Client: What is the target, and where does the binder sit?

Consultant: It is an ArsC family protein. The site, formed by loops and helices, is rich in lysine and arginine, with an exposed isoleucine.

Client: The target sequence is: MLFVCYPKCTTCQKAKKWLTEKGISFEERDIKTENPTKEELEAWYKKSGLPLKRFFNTSGILYKEMKLKDRLPEMTEDEQLTLLSTDGMLVKRPILISDEQVLVGFKEKEWETLKA

The starting design, a 68-residue minibinder, is: GFRRMLRRFIRLGRRWVLGDPSVEEIDMEMVFEEVTQGVTDEEYDFVYRIFRFFRRLRRIFRRLRRRQ

In silico complex, binder last:
Amino acid sequence: MLFVCYPKCTTCQKAKKWLTEKGISFEERDIKTENPTKEELEAWYKKSGLPLKRFFNTSGILYKEMKLKDRLPEMTEDEQLTLLSTDGMLVKRPILISDEQVLVGFKEKEWETLKA
Amino acid sequence: GFRRMLRRFIRLGRRWVLGDPSVEEIDMEMVFEEVTQGVTDEEYDFVYRIFRFFRRLRRIFRRLRRRQ
Repeated sequence: MLFVCYPKCTTCQKAKKWLTEKGISFEERDIKTENPTKEELEAWYKKSGLPLKRFFNTSGILYKEMKLKDRLPEMTEDEQLTLLSTDGMLVKRPILISDEQVLVGFKEKEWETLKA
Repeated sequence: GFRRMLRRFIRLGRRWVLGDPSVEEIDMEMVFEEVTQGVTDEEYDFVYRIFRFFRRLRRIFRRLRRRQ
């Protein structure tokens, strides 16, 4: 199980604590220094079943400064995946990847569906 | 609430701008993200304008400190 996070993010710290308290083993990856590739993002997106917008860090400064709220509707999914791969700080975190699921952002109700 | 988080953001931002050693390594982008989770667009834009102001001031103060 892969846990992609930003160590300074309090939401990521809460999710990490939650995983540890549940006794769930995971490999940790820093989303900023080891940012997701386009190929990874595409695979995670397809496995997640979630809207691609869920993969964007909409509270982030880059999202605001790049005016993505207005630009995303005019972009194809391929263009959006390419964009996400250019900077890990554009990507919503944490992301939990397993053989069965991809969970994006820490939402305890969603994370309780996790299958080991 | 938003007002409590906004006051925290302003307090940390002022210290961050002035180069207070206790907050020298703070990630103000992360503090911004925490404050703006789940807020209205108007609240977001308000905090963002304050953030830009602090970022600009910090750049100025860091330049002045390097010159002496």

What decides each outcome?

Consultant: Structures and outcomes alike are computed by a model, not measured in an assay.

Client: The first trial is Q37E/Y44F. Binder Q37 grazes target T11 and S59, while Y44 lies against target S59 and K64 and hydrogen-bonds to the S59 and G60 backbone.

Consultant: It ranks higher and becomes the working design. E37 hydrogen-bonds to S59 and forms a salt bridge with target K92. F44 keeps the packing without the hydrogen bonds, and binder T36 now bonds to the S59 backbone. The new charge pair may help, though neither substitution is isolated.

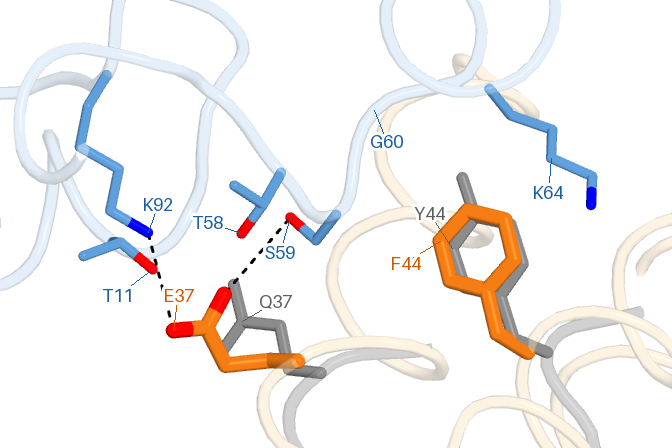
Q37E/Y44F near target S59, G60, K64 and K92, with old side chains gray, new ones orange and target residues blue. The close-ups each come from a single predicted structure, whose polar contacts are dashed; the discussion ignores those that don't recur across predictions.

Client: What about F32L/F44L? F32 rests on target I61, and F44 on S59 and K64.

Consultant: Predicted affinity decreases. L32 has no lasting contact and L44 retains only K64, so the leucines probably cover less surface than the rings.

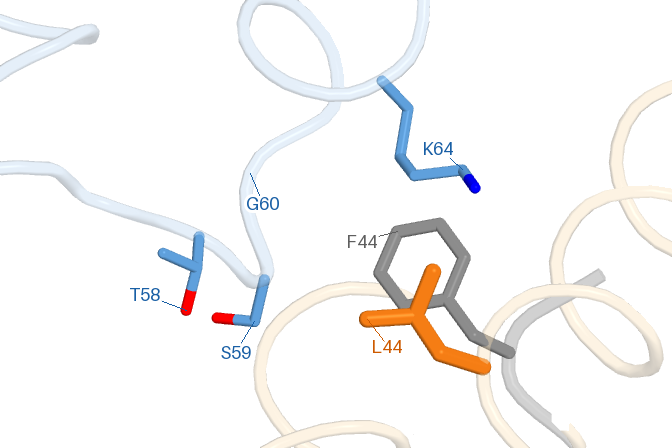
F44L beside target S59, G60 and K64.

Client: And E34L/D41W/D45W? E34 hydrogen-bonds to target T10, while D41 and D45 form salt bridges with target K69 and K64.

Consultant: That ranks far lower, and the model cannot place the binder reliably. Replacing acids with hydrophobic groups plausibly deprives the lysines of their partners.

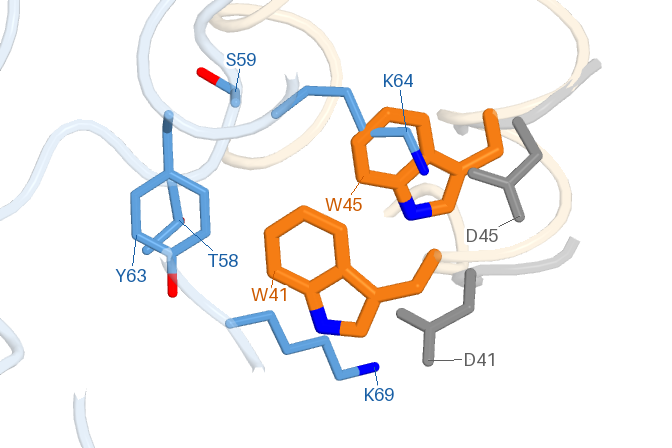
D41W/D45W overlaid on the earlier pose, near target K64 and K69.

Client: Take D27N/E33D/D45Y. D27 touches target K8, and D45 pairs with K64. E33 hydrogen-bonds to target N57, touches G60 and pairs with R93.

Consultant: The predicted effect is strongly negative, leaving the binding mode uncertain. Two charges vanish, and the shorter D33 may fall short of its partners.

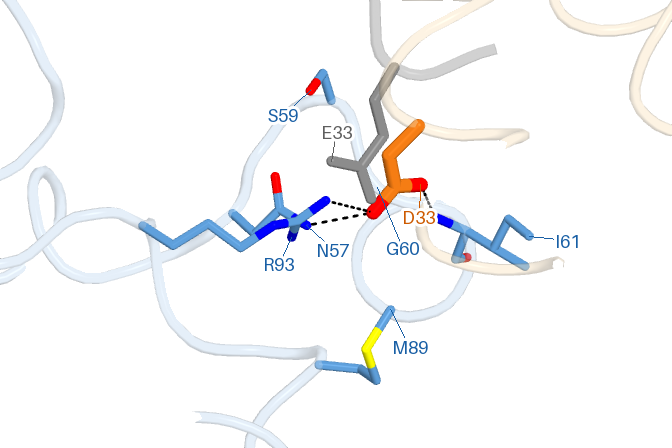
E33D among target N57, S59, G60 and R93.

Client: How does V35A/Y48F/F51M fare? V35 has no lasting contact, and F51 touches target I61. Y48 covers target I61, K64 and E65, hydrogen-bonding to the last.

Consultant: It is predicted to bind much worse. No dependable structure emerges, so contacts cannot explain it, though thinner packing around I61 is possible.

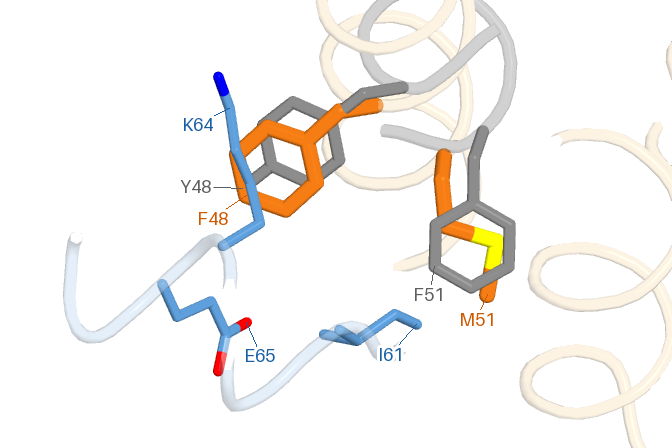
Y48F/F51M near target I61, K64 and E65.

Client: What does I26E do? I26 makes no consistent contact with the target.

Consultant: Predicted affinity increases greatly, making this the working design. E26 lies against target Y6 and K8, hydrogen-bonding to the tyrosine and pairing with the lysine, and binder E24 also pairs with K8. This substitution stands alone, and an acid evidently suits this basic patch.

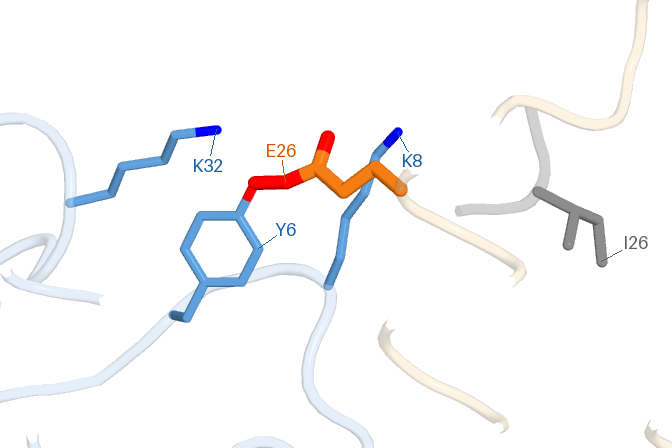
I26E near target Y6, K8 and K32, with the old binder overlaid on the new pose.

Client: Consider M30D/E42R. M30 nestles among target Y6, K8, C9 and R93, while E42 has no regular partner.

Consultant: It ranks much lower. D30 keeps C9 and bonds to the target T10 backbone but loses the rest, and R42 finds no partner. Lost methionine packing is a likely cause, though added positive charge could contribute.

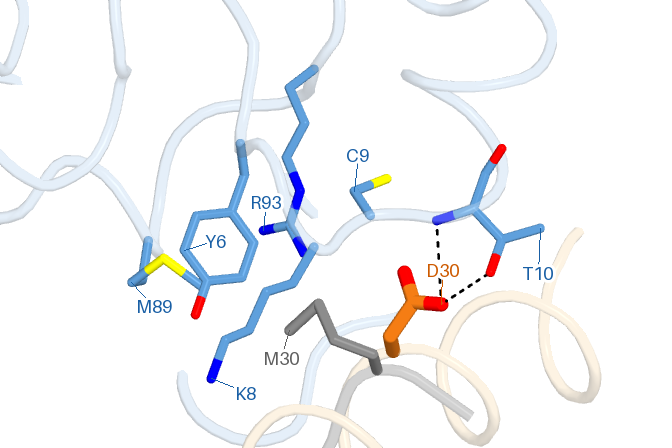
M30D among target Y6, K8, C9, T10 and R93.

Client: And E33Y/F44E/Y48K? E33 engages target N57, S59, G60 and R93. F44 and Y48 together cover target S59, I61, K64 and E65.

Consultant: Predicted affinity decreases sharply, with no trustworthy placement. The R93 salt bridge becomes impossible and two packing rings turn into charged side chains, any of which might matter.

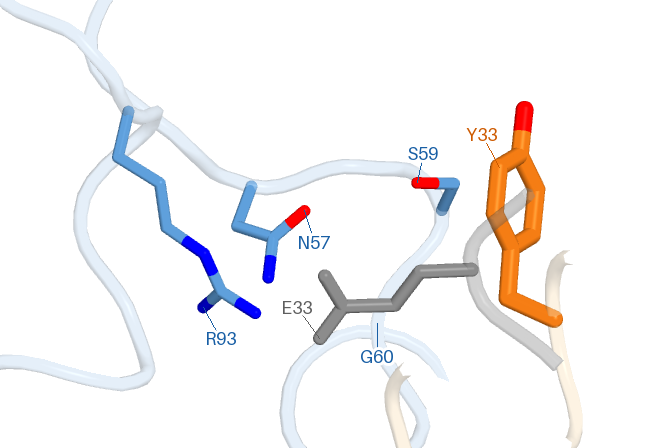
E33Y near target N57, S59, G60 and R93.

Client: What happens with E37P/R52G? E37 holds target S59 and K92, and R52 has no lasting contact.

Consultant: The design is predicted to bind far worse. P37 only brushes S59, and binder E26, M30 and E34 lose some contacts too. Proline cannot pair with K92, and glycine may loosen the binder's third helix.

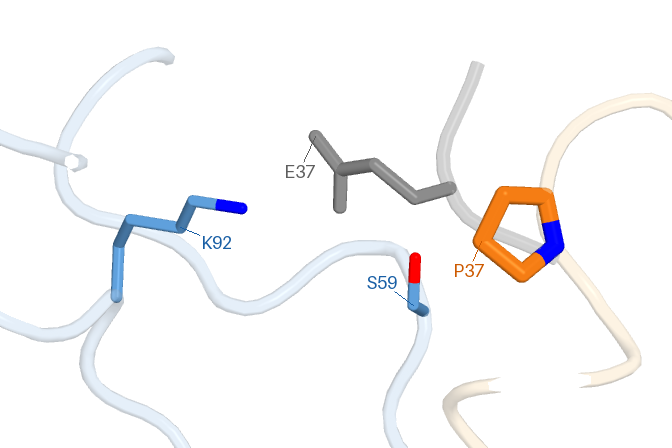
E37P beside target S59 and K92.

Client: What of E33S/F51L? E33 bonds to target N57 and pairs with R93, while F51 leans on target I61.

Consultant: The predicted effect is large and negative. S33 hydrogen-bonds to N57 and S59, and L51 still touches I61, but the R93 salt bridge disappears, as does binder E26's with target K8. Neutral hydrogen bonds seem a poor replacement for these charge pairs.

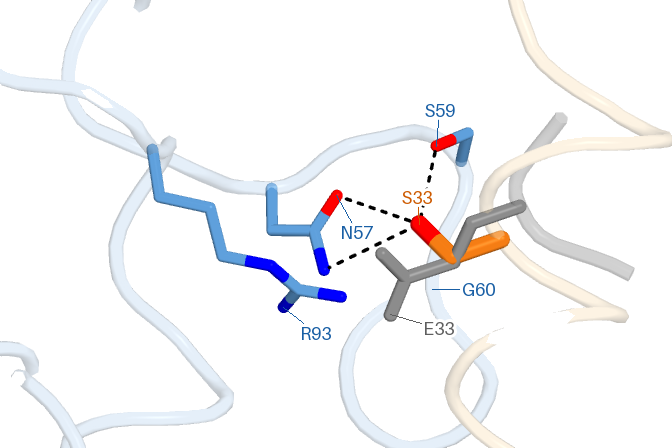
E33S among target N57, S59, G60 and R93.

Client: How about E26I/E37D? E26 engages target Y6 and K8, and E37 engages S59 and K92.

Consultant: It ranks far lower. I26 loses its hold, binder E24 and D27 stop pairing with K8, and D37 hardly reaches its partners. This undoes the earlier gain at 26 and suggests that length matters at 37.

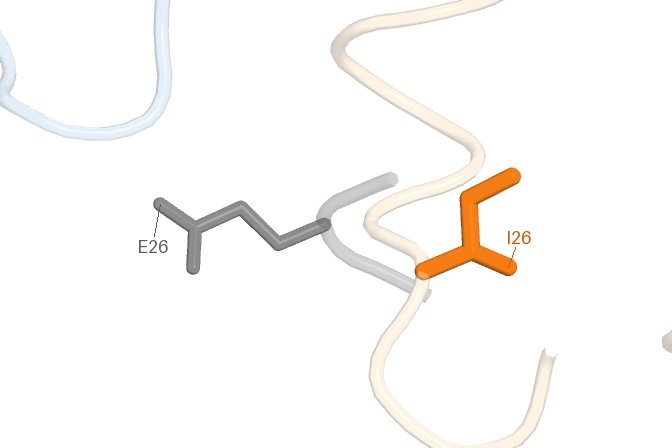
E26I, with the old binder overlaid on the new pose and no target residue close enough to draw.

Client: And F44Y/R52G? F44 lies against target S59 and K64, while R52 has no regular partner.

Consultant: Predicted affinity decreases steeply. Y44 keeps the packing and adds a hydrogen bond to the target G60 backbone, so contacts do not explain it. Both trials containing R52G fare poorly, which hints at helix destabilization.

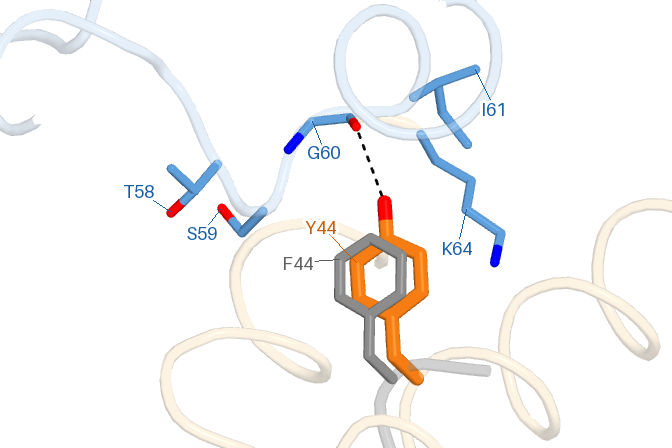
F44Y beside target S59, G60 and K64.

Client: What does F44S/Y48F/R67L give? F44 touches target S59 and K64. Y48 covers target I61, K64 and E65, with a hydrogen bond to E65. R67 has no lasting contact.

Consultant: This is predicted to bind better and becomes the working design. S44 hydrogen-bonds to K64, F48 keeps the packing without the hydrogen bond, and L67 stays free. Binder F32 spreads onto target S59, G60 and K64, perhaps using room the serine leaves, although binder M30 loses target C9 and R93. No single substitution can be credited.

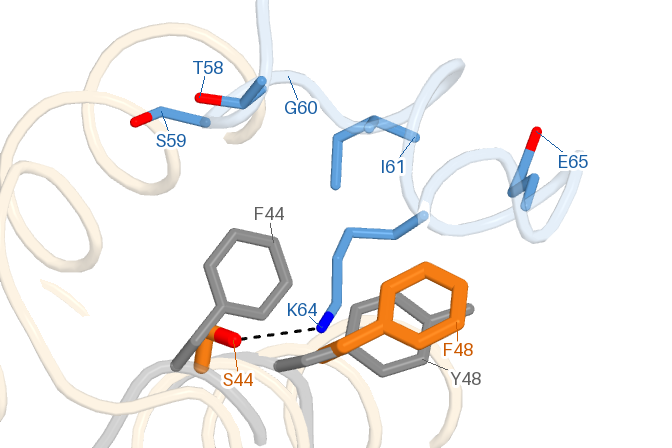
F44S/Y48F near target S59, G60, I61, K64 and E65.

Client: Take E26V/V35A/F51M. E26 bonds to target Y6 and pairs with K8 and K32, V35 has no regular partner, and F51 touches target I61.

Consultant: The predicted effect is negative. Neither V26 nor A35 holds the target, M51 only skims I61, and binder F32 loses target S59 and G60. Removing the acid at 26 again looks costly.

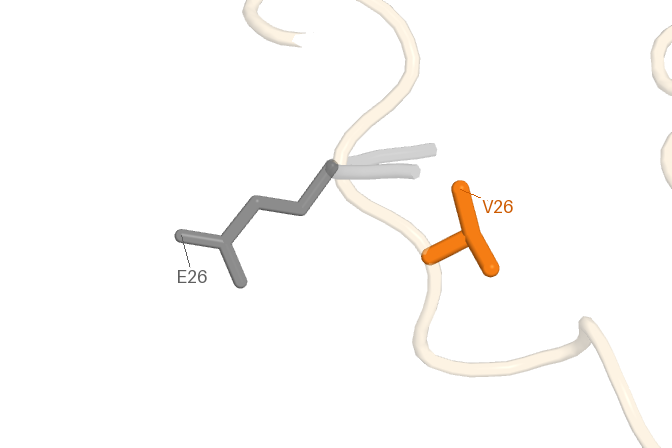
E26V, with the old binder overlaid on the new pose and no target residue near enough to show.

Client: What about D41H/D45Y/F51I? The aspartates pair with target K69 and K64, and F51 rests on I61.

Consultant: It ranks much lower. I51 still meets I61, but H41 and Y45 merely graze the lysines, so the lost salt bridges are the likeliest cause.

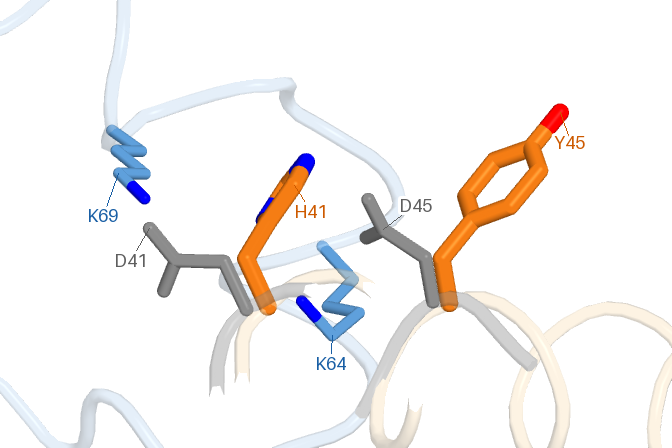
D41H/D45Y facing target K64 and K69.

Client: And T40S/R65F? Neither binder residue contacts the target consistently.

Consultant: Predicted affinity is essentially unchanged, and the working design stays. The replacements also make no lasting contact, which probably explains the tolerance.

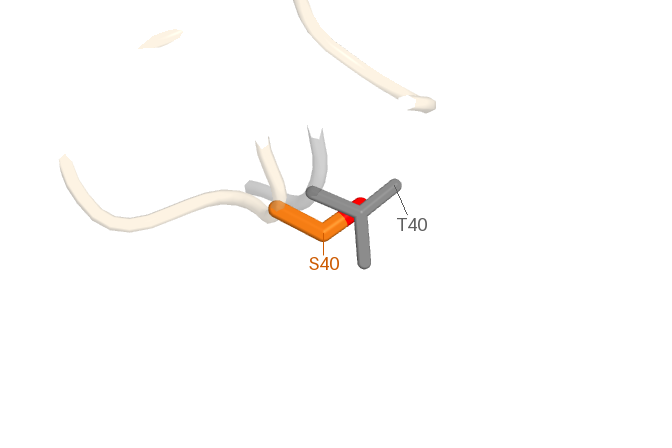
T40S, with no target residue close enough to draw.

Client: How does E34Y/D41A/F51N do? E34 hydrogen-bonds to target T10, D41 pairs with K69, and F51 touches I61.

Consultant: It is predicted to bind far worse, without a reliable arrangement. Removing two acids and placing a polar amide by I61 could each contribute.

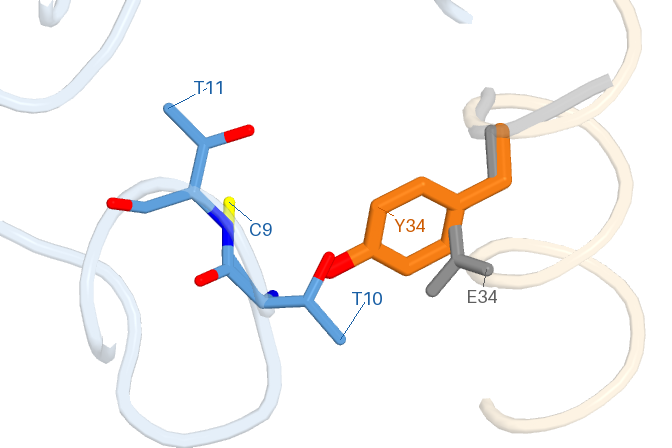
E34Y overlaid on the earlier pose, near target C9, T10 and T11.

Client: Which design is best overall?

Consultant: The one carrying I26E/Q37E/Y44S/Y48F/R67L relative to the start. It ranks far higher than the starting design, with a confidently predicted interface.

Its sequence is: GFRRMLRRFIRLGRRWVLGDPSVEEEDMEMVFEEVTEGVTDEESDFVFRIFRFFRRLRRIFRRLRRLQ

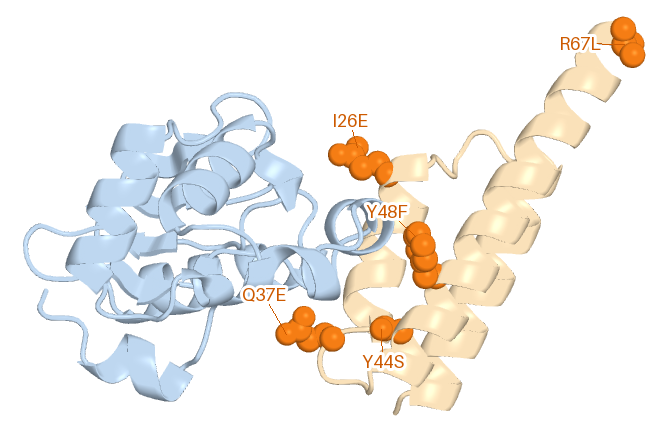
The final complex, with the target pale blue, the binder pale orange and side chains that differ from the start as orange spheres.

Client: So what does this target want?

Consultant: The predictions favor acids facing its basic residues. Binder E26, the best-isolated gain, meets target Y6, K8 and K32. Binder E33 and E37 reach target R93 and K92, apparently needing glutamate's length, while D41 and D45 pair with target K69 and K64. Binder E34 bonds to target T10, and binder R55 pairs with target E65.

They also favor hydrophobic packing, with phenylalanines at binder 32, 48 and 51 around target I61, and methionine at 30 against target Y6 and K8. Position 44 can be a small, polar serine, at least alongside F48 and L67.

The predictions argue against neutralizing or shortening the interface acids, shrinking F32 or F51, and putting aspartate at 30, proline at 37 or glycine at 52, although most of that evidence comes from combined substitutions.